Mutating a minibinder against a TFIIB-type zinc ribbon-containing protein

The target is a TFIIB-type zinc ribbon-containing protein with this sequence: MVPSESPPRFRDDLSTIYDFMDEILIRCPKCAALARVVAYPRREIMSPFQSRRLVCADCGHTRDKDSGVYAMPSSRATHMYDPYFYVPLWLQLSTRHGLLWAYNLNHLALIRRYVAAELREDAWTEEGIRMTLVSRLPAWIATASNRSEVLRLIARLEASV

The starting minibinder has this sequence: QYTEEERVNMYLFERLGFGNPDEPNPLEDKAHEAHMKYIETGDKEALYKALLAVYEELLAQEAAAQ

Modelled complex:
Amino acid sequence: MVPSESPPRFRDDLSTIYDFMDEILIRCPKCAALARVVAYPRREIMSPFQSRRLVCADCGHTRDKDSGVYAMPSSRATHMYDPYFYVPLWLQLSTRHGLLWAYNLNHLALIRRYVAAELREDAWTEEGIRMTLVSRLPAWIATASNRSEVLRLIARLEASV
Amino acid sequence: QYTEEERVNMYLFERLGFGNPDEPNPLEDKAHEAHMKYIETGDKEALYKALLAVYEELLAQEAAAQ
Repeated sequence: MVPSESPPRFRDDLSTIYDFMDEILIRCPKCAALARVVAYPRREIMSPFQSRRLVCADCGHTRDKDSGVYAMPSSRATHMYDPYFYVPLWLQLSTRHGLLWAYNLNHLALIRRYVAAELREDAWTEEGIRMTLVSRLPAWIATASNRSEVLRLIARLEASV
Repeated sequence: QYTEEERVNMYLFERLGFGNPDEPNPLEDKAHEAHMKYIETGDKEALYKALLAVYEELLAQEAAAQ
């Protein structure tokens, strides 16, 4: 079979971080197992300010937050936290280049598609440069010479779920 | 629609939390500290007052950079 003649390419789909904030994979603060922070109730139009619930299926730990007020990360953070309960993310790795992290598997898959592509295109809106997820990734993640290393790290994170 | 306080929260999160990761803004730490105090105290009014102050400082920085 003849291989594809075109390299993989990525076109920015204008995803923002809010698209991934309705389910966040975290390390349970009680038992350290994989747990989730989820928005509720489910609606046709979701908001970052809706209620959130931390649920650990392993130990039964739960927490509710009636207000969806969410935290800014620290500029000097060496670890990443969910913005609602401020517990450590499950999907994160500290590397010699910096921190690789994602809120959930869909977020991680978007990053993987971006990194794997050899051709990348920016997106614009009528309001100017859109604040898209991929346009904000640290430069080392986007660097072609790091591609194989970054893809291996992403695969390890994917396997941990 | 979002309230004024919610719009300020969203603006800061988008600009400071996910702005340019290679050029962080020290205002990120001010906003972060305000949220950590809110997590500890539950005082939403104090949080939004602090966030509004960060927002105004950020706009002043941006205006000065033009």

Every structure and outcome here is computed by a structure prediction model, and none is measured in the laboratory.

Round 1. E6L replaces the binder's Glu6, which lies in helix 1 against target Phe49. The calculation shows no real preference between the mutant and the starting design, which remains the parent, the best design so far and the basis for the next mutation. Leu6 also rests on Phe49, suggesting that the hydrocarbon portion of glutamate already supplies what this contact needs.

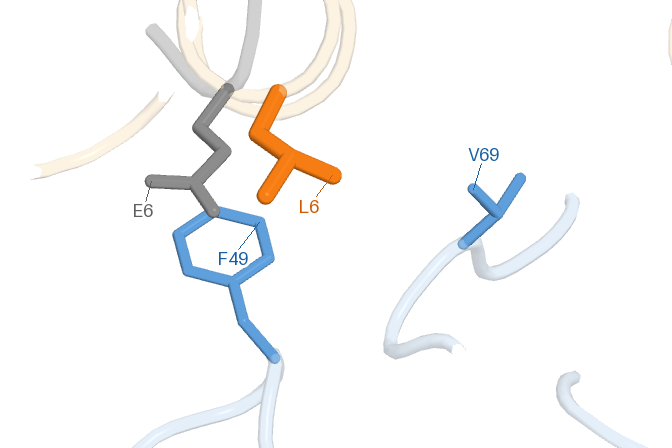
E6L, with the old side chain in gray, the new one in orange, and target Phe49 and Val69 in blue. Throughout, dashed lines are the polar contacts of just the one model drawn; only those that persist from model to model count as bonds in the text.

Round 2. D22E lengthens Asp22, a binder loop residue with no persistent target contact in this parent. Predicted stability is essentially unchanged, and the parent is kept. Glu22 finds no lasting partner either, so extending the same charge by a methylene group appears to offer little.

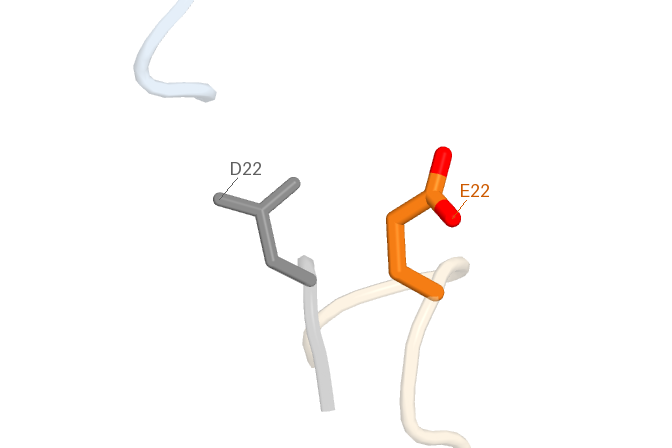
D22E, with the old binder superimposed on the new pose and no target residue near enough to draw.

Round 3. I39F introduces an aromatic ring in binder helix 2, where Ile39 touches target Tyr86. The mutation is predicted to stabilize the complex and is carried forward. Phe39 keeps the Tyr86 contact and also reaches target Ala71. The broad, flat ring probably covers this surface more fully than a branched aliphatic side chain can.

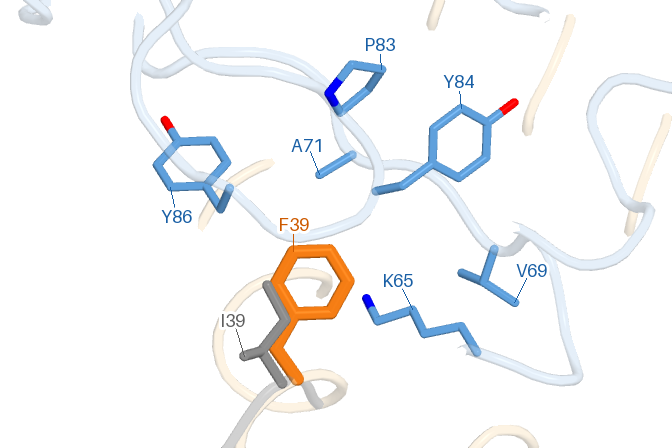
I39F among target Ala71, Pro83, Tyr84 and Tyr86.

Round 4. H35Y changes another helix 2 residue. In the parent, binder His35 hydrogen bonds to the backbone of target Tyr70 and lies against target Ala71. The calculation favors the mutant, which becomes the parent. Tyr35 preserves these interactions and adds packing against Tyr70, while binder Phe13 and Phe18 gain contact with target Pro73. The fuller packing plausibly outweighs the hydrogen bonds that binder Asp29 loses to target Ser74 and Ser75.

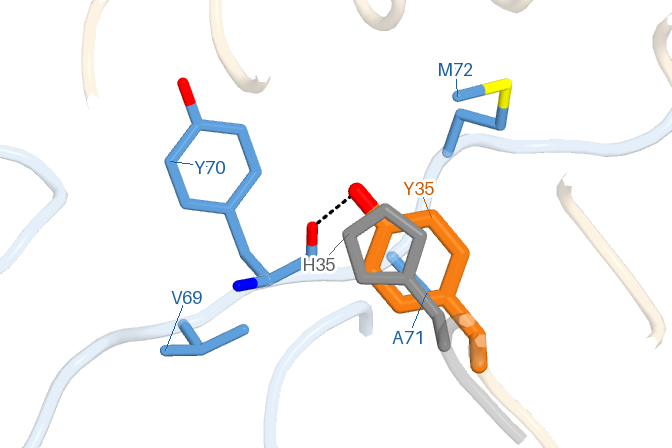
H35Y beside target Val69, Tyr70, Ala71 and Met72.

Round 5. L12F enlarges binder Leu12, a helix 1 residue that only grazes target Met72. This mutation is disfavored by the calculation and is dropped. Phe12 makes no sustained target contact, and binder Phe13 and Phe18 lose their packing against target Pro73. The larger ring may disturb its neighbors without finding a surface of its own.

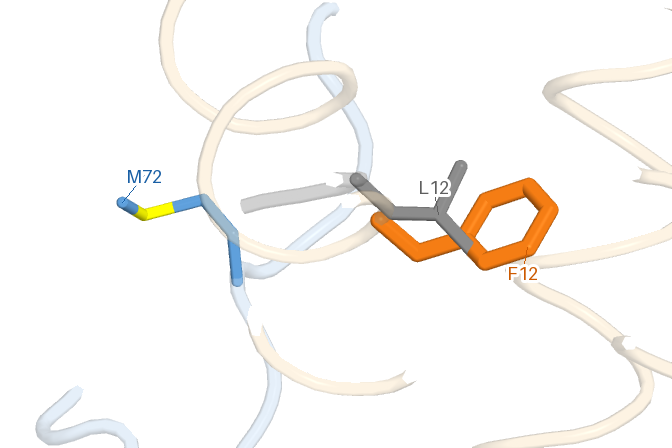
L12F with target Met72.

Round 6. D22Y returns to binder Asp22, which in the present parent hydrogen bonds to the backbone of target Ala139. Tyrosine is predicted to destabilize the complex, so aspartate stays. Tyr22 loses the bond and gains no regular contact in exchange. A carboxylate readily accepts hydrogen bonds from backbone amides, which may explain why an acidic residue suits this loop better than a bulky ring.

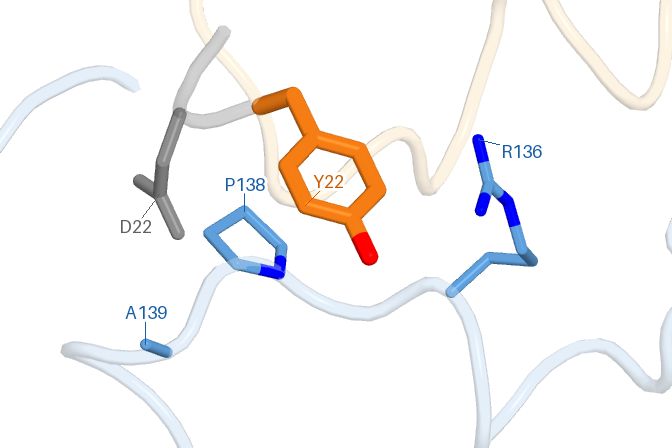
D22Y near target Arg136, Pro138 and Ala139.

Round 7. F39Y adds a hydroxyl to binder Phe39, whose ring rests against target Ala71 and Tyr86. The calculation disfavors the addition, and Phe39 is retained. Tyr39 keeps that packing and forms a hydrogen bond to the backbone of target Pro83, but the binder's loop loses contacts with target Ser75, Arg136 and Ala139. The new bond may not repay those losses or the cost of stripping water from the hydroxyl.

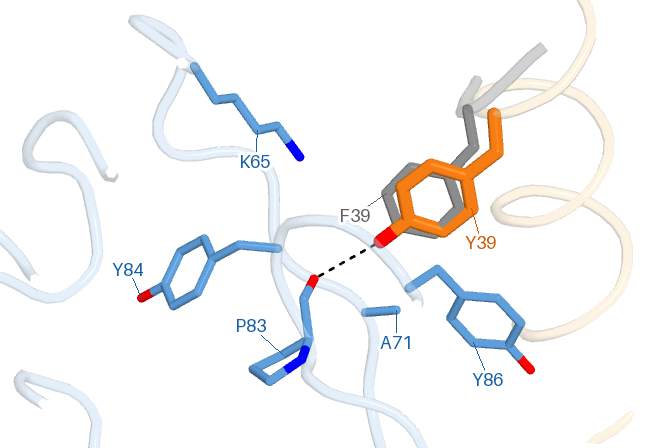
F39Y with target Ala71, Pro83, Tyr84 and Tyr86.

Round 8. E14Y replaces Glu14 in binder helix 1. Its side chain hydrogen bonds to target Tyr18 and touches both Tyr18 and target Met131, while its backbone bonds to target Arg136. The predicted effect is neutral, leaving the parent in place. Tyr14 retains the Met131 and Arg136 interactions but loses Tyr18, and binder Phe18 gives up contacts too. Gains elsewhere, including a salt bridge from binder Glu23 to Arg136, may compensate.

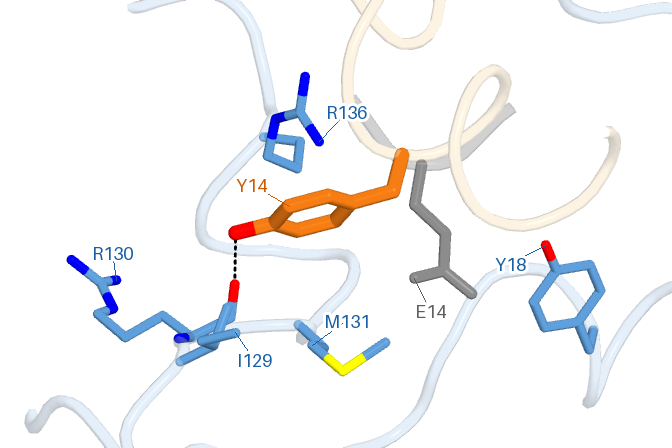
E14Y among target Tyr18, Met131 and Arg136.

Round 9. E6Q removes the charge from binder Glu6, still lying against target Phe49, while preserving its shape. The calculation neither favors nor disfavors the mutation, and it is not adopted. Gln6 makes the same contact, which suggests that the negative charge matters little here.

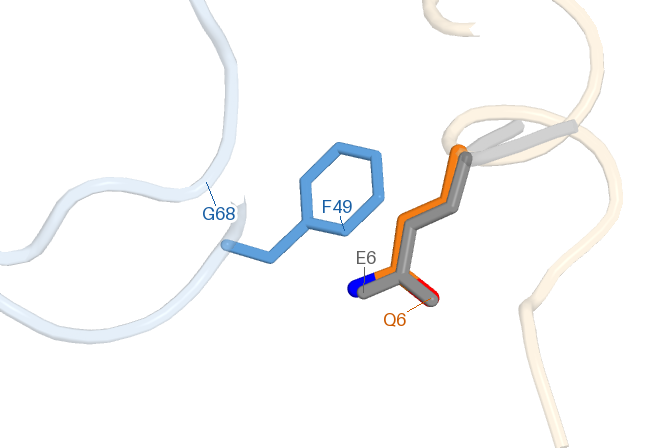
E6Q beside target Phe49 and Gly68.

Round 10. F13I alters Phe13 in binder helix 1, a ring surrounded by target Ile17, Tyr18, Met21 and the stretch from Tyr70 to Pro73. A less stable complex is predicted, and the parent stands. Of those partners, Ile13 reaches only Tyr70 and Met72, and binder Glu14 loses its hydrogen bond to Tyr18. Isoleucine is hydrophobic but apparently too short to bridge the target's helix and loop.

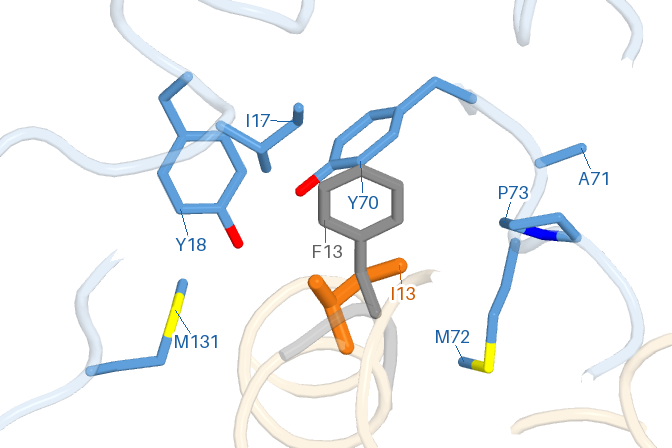
F13I with target Ile17, Tyr18, Tyr70, Met72 and Pro73.

Round 11. E6Y places an aromatic side chain where binder Glu6 meets target Phe49. The mutant is disfavored by the calculation and set aside. Tyr6 still touches Phe49, while binder Phe18 loses interactions with target Pro73, Trp101 and Arg136. The same losses accompany the neutral result of round 8, so the contacts alone do not explain this outcome.

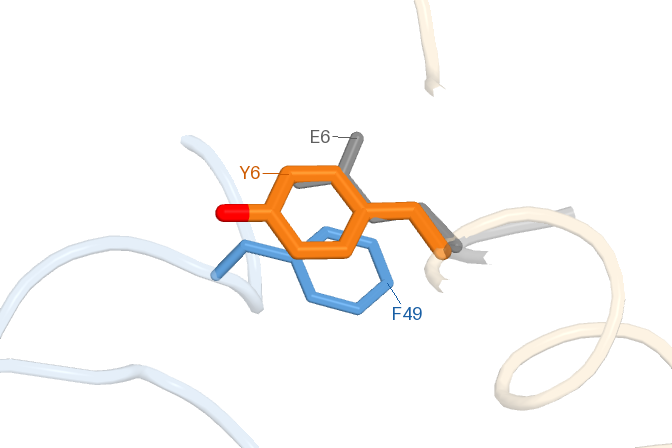
E6Y next to target Phe49.

Round 12. G17V adds a side chain to Gly17, at the end of binder helix 1, which lightly brushes target Met72 and Pro73. Valine is predicted to destabilize the complex and is not kept. Val17 sits against both residues, but binder Phe13 and Phe18 lose contact with Pro73. The branched side chain may crowd out these rings or strain a backbone conformation that glycine adopts easily.

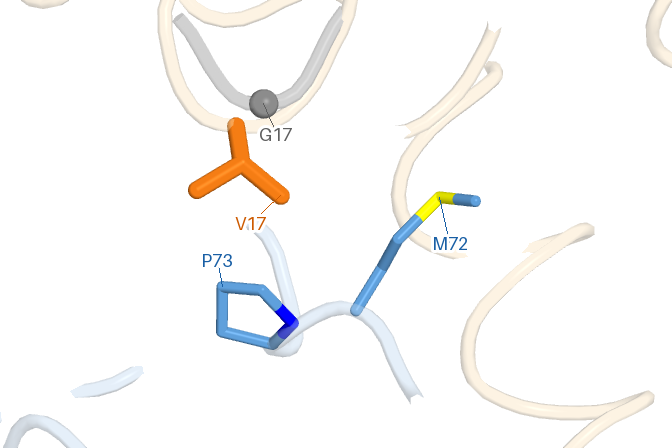
G17V beside target Met72 and Pro73.

Round 13. E6P substitutes proline for binder Glu6, the helix 1 neighbor of target Phe49. The calculation strongly disfavors it, and the parent is unchanged. Pro6 maintains the contact, but binder Asn9 no longer reaches Phe49. Proline lacks the amide hydrogen used in helical hydrogen bonding, so a distorted helix is the likely cause.

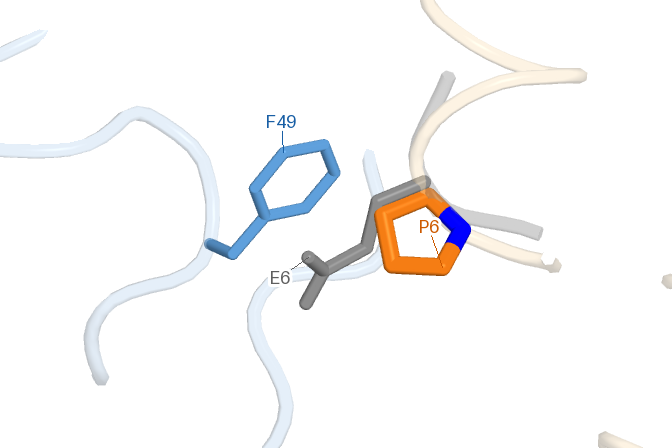
E6P with target Phe49.

Round 14. R15M replaces Arg15 in binder helix 1, which makes only glancing contact with target Arg136. Mutant and parent come out about equal in the calculation, so the parent continues. Met15 is just as marginal at the interface. Removing a positive charge near another could relieve repulsion, but these arginines seem to interact too little for it to matter.

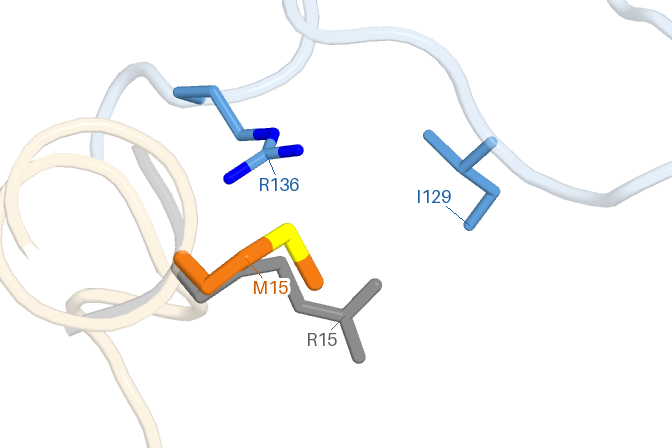
R15M near target Ile129 and Arg136.

Round 15. N9K changes Asn9 in binder helix 1, which touches target Phe49 and Tyr70 and hydrogen bonds to the Tyr70 backbone. Little change in stability is predicted, and asparagine stays. Lys9 keeps only the Phe49 contact. New packing of binder His32 against target Tyr86, and of binder Tyr35 against target Val69, may offset the loss.

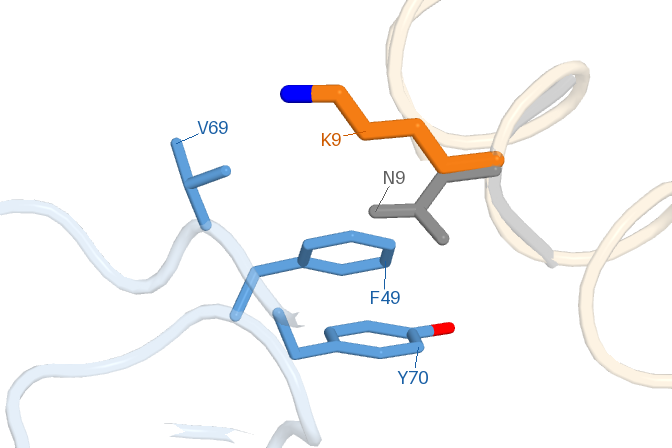
N9K with target Phe49, Val69 and Tyr70.

Round 16. F39A trims binder Phe39, the partner of target Ala71 and Tyr86, to a methyl side chain. The mutation is predicted to destabilize the complex greatly and is discarded. Ala39 has no consistent contact with the target. Together with the isoleucine and tyrosine variants, this suggests that the site calls for a large, wholly nonpolar ring.

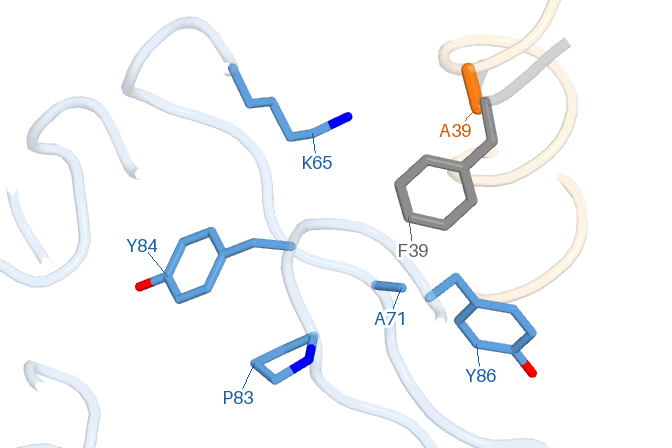
F39A with target Ala71, Pro83, Tyr84 and Tyr86.

Round 17. K44E reverses the charge of Lys44 in binder helix 3, which hydrogen bonds to target Ser67 and leans on target Val69. The reversal is favored by the calculation and joins I39F and H35Y in the parent. Glu44 keeps the same partners, and binder Phe18 gains contact with target Leu14. The local contacts do not explain the improvement. A negative charge may better suit a region containing target Lys65, although no salt bridge to it appears.

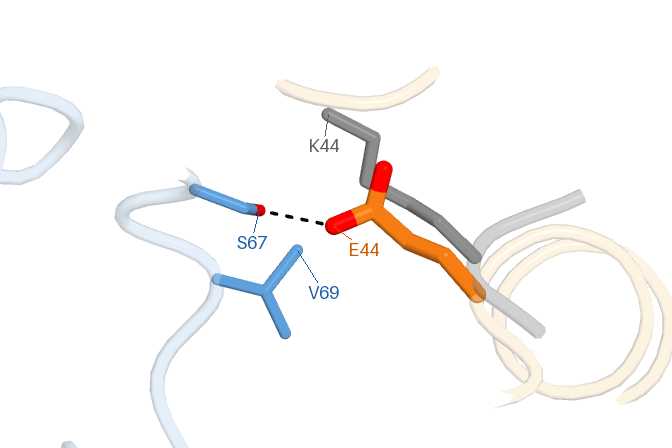
K44E beside target Ser67 and Val69.

Round 18. A31F enlarges Ala31, which faces target Met72 from binder helix 2. The calculation disfavors this mutation by a wide margin, and alanine remains. Phe31 still touches only Met72, while binder Leu16 loses that residue and binder Phe13 loses target Pro73. The ring probably overfills a space suited to a methyl group.

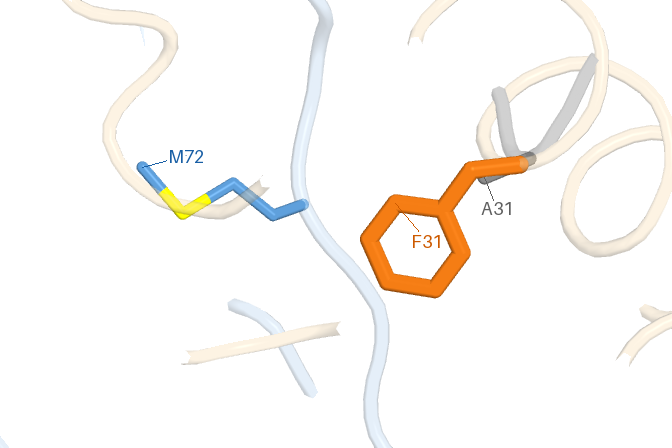
A31F next to target Met72.

The best design overall is the parent from round 17, carrying H35Y, I39F and K44E, and the calculation strongly favors it over the starting design. Its sequence is: QYTEEERVNMYLFERLGFGNPDEPNPLEDKAHEAYMKYFETGDEEALYKALLAVYEELLAQEAAAQ

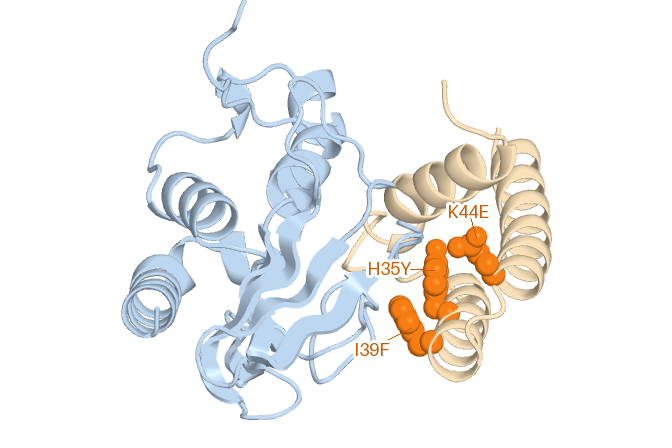
The final complex, with the target in pale blue, the binder in pale orange, and the side chains changed by H35Y, I39F and K44E as orange spheres.

The final interface is confidently predicted, and the calculations favor a binder that fits aromatic rings around the target's loop from Val69 to Pro73. Binder Phe13 links that loop to the target helix bearing Ile17, Tyr18 and Met21. At binder position 35, tyrosine combines packing with a hydrogen bond to the backbone of target Tyr70. At position 39, phenylalanine covers target Ala71, Tyr84 and Tyr86 and is preferred to isoleucine, tyrosine and especially alanine. Binder Phe18 also packs broadly, including against target Trp101 and Arg136, although no mutation tests it directly.

Around these rings, the predictions favor glutamate over lysine at binder position 44, beside target Ser67, and an acidic residue over tyrosine at position 22. Binder positions 9, 14 and 15 tolerate the mutations tried, without benefit, while position 6 accepts glutamate, glutamine or leucine. The changes to avoid, according to the predictions, are smaller side chains at binder positions 13 and 39, added bulk at positions 12, 17 and 31 around target Met72, and tyrosine or, above all, proline at position 6.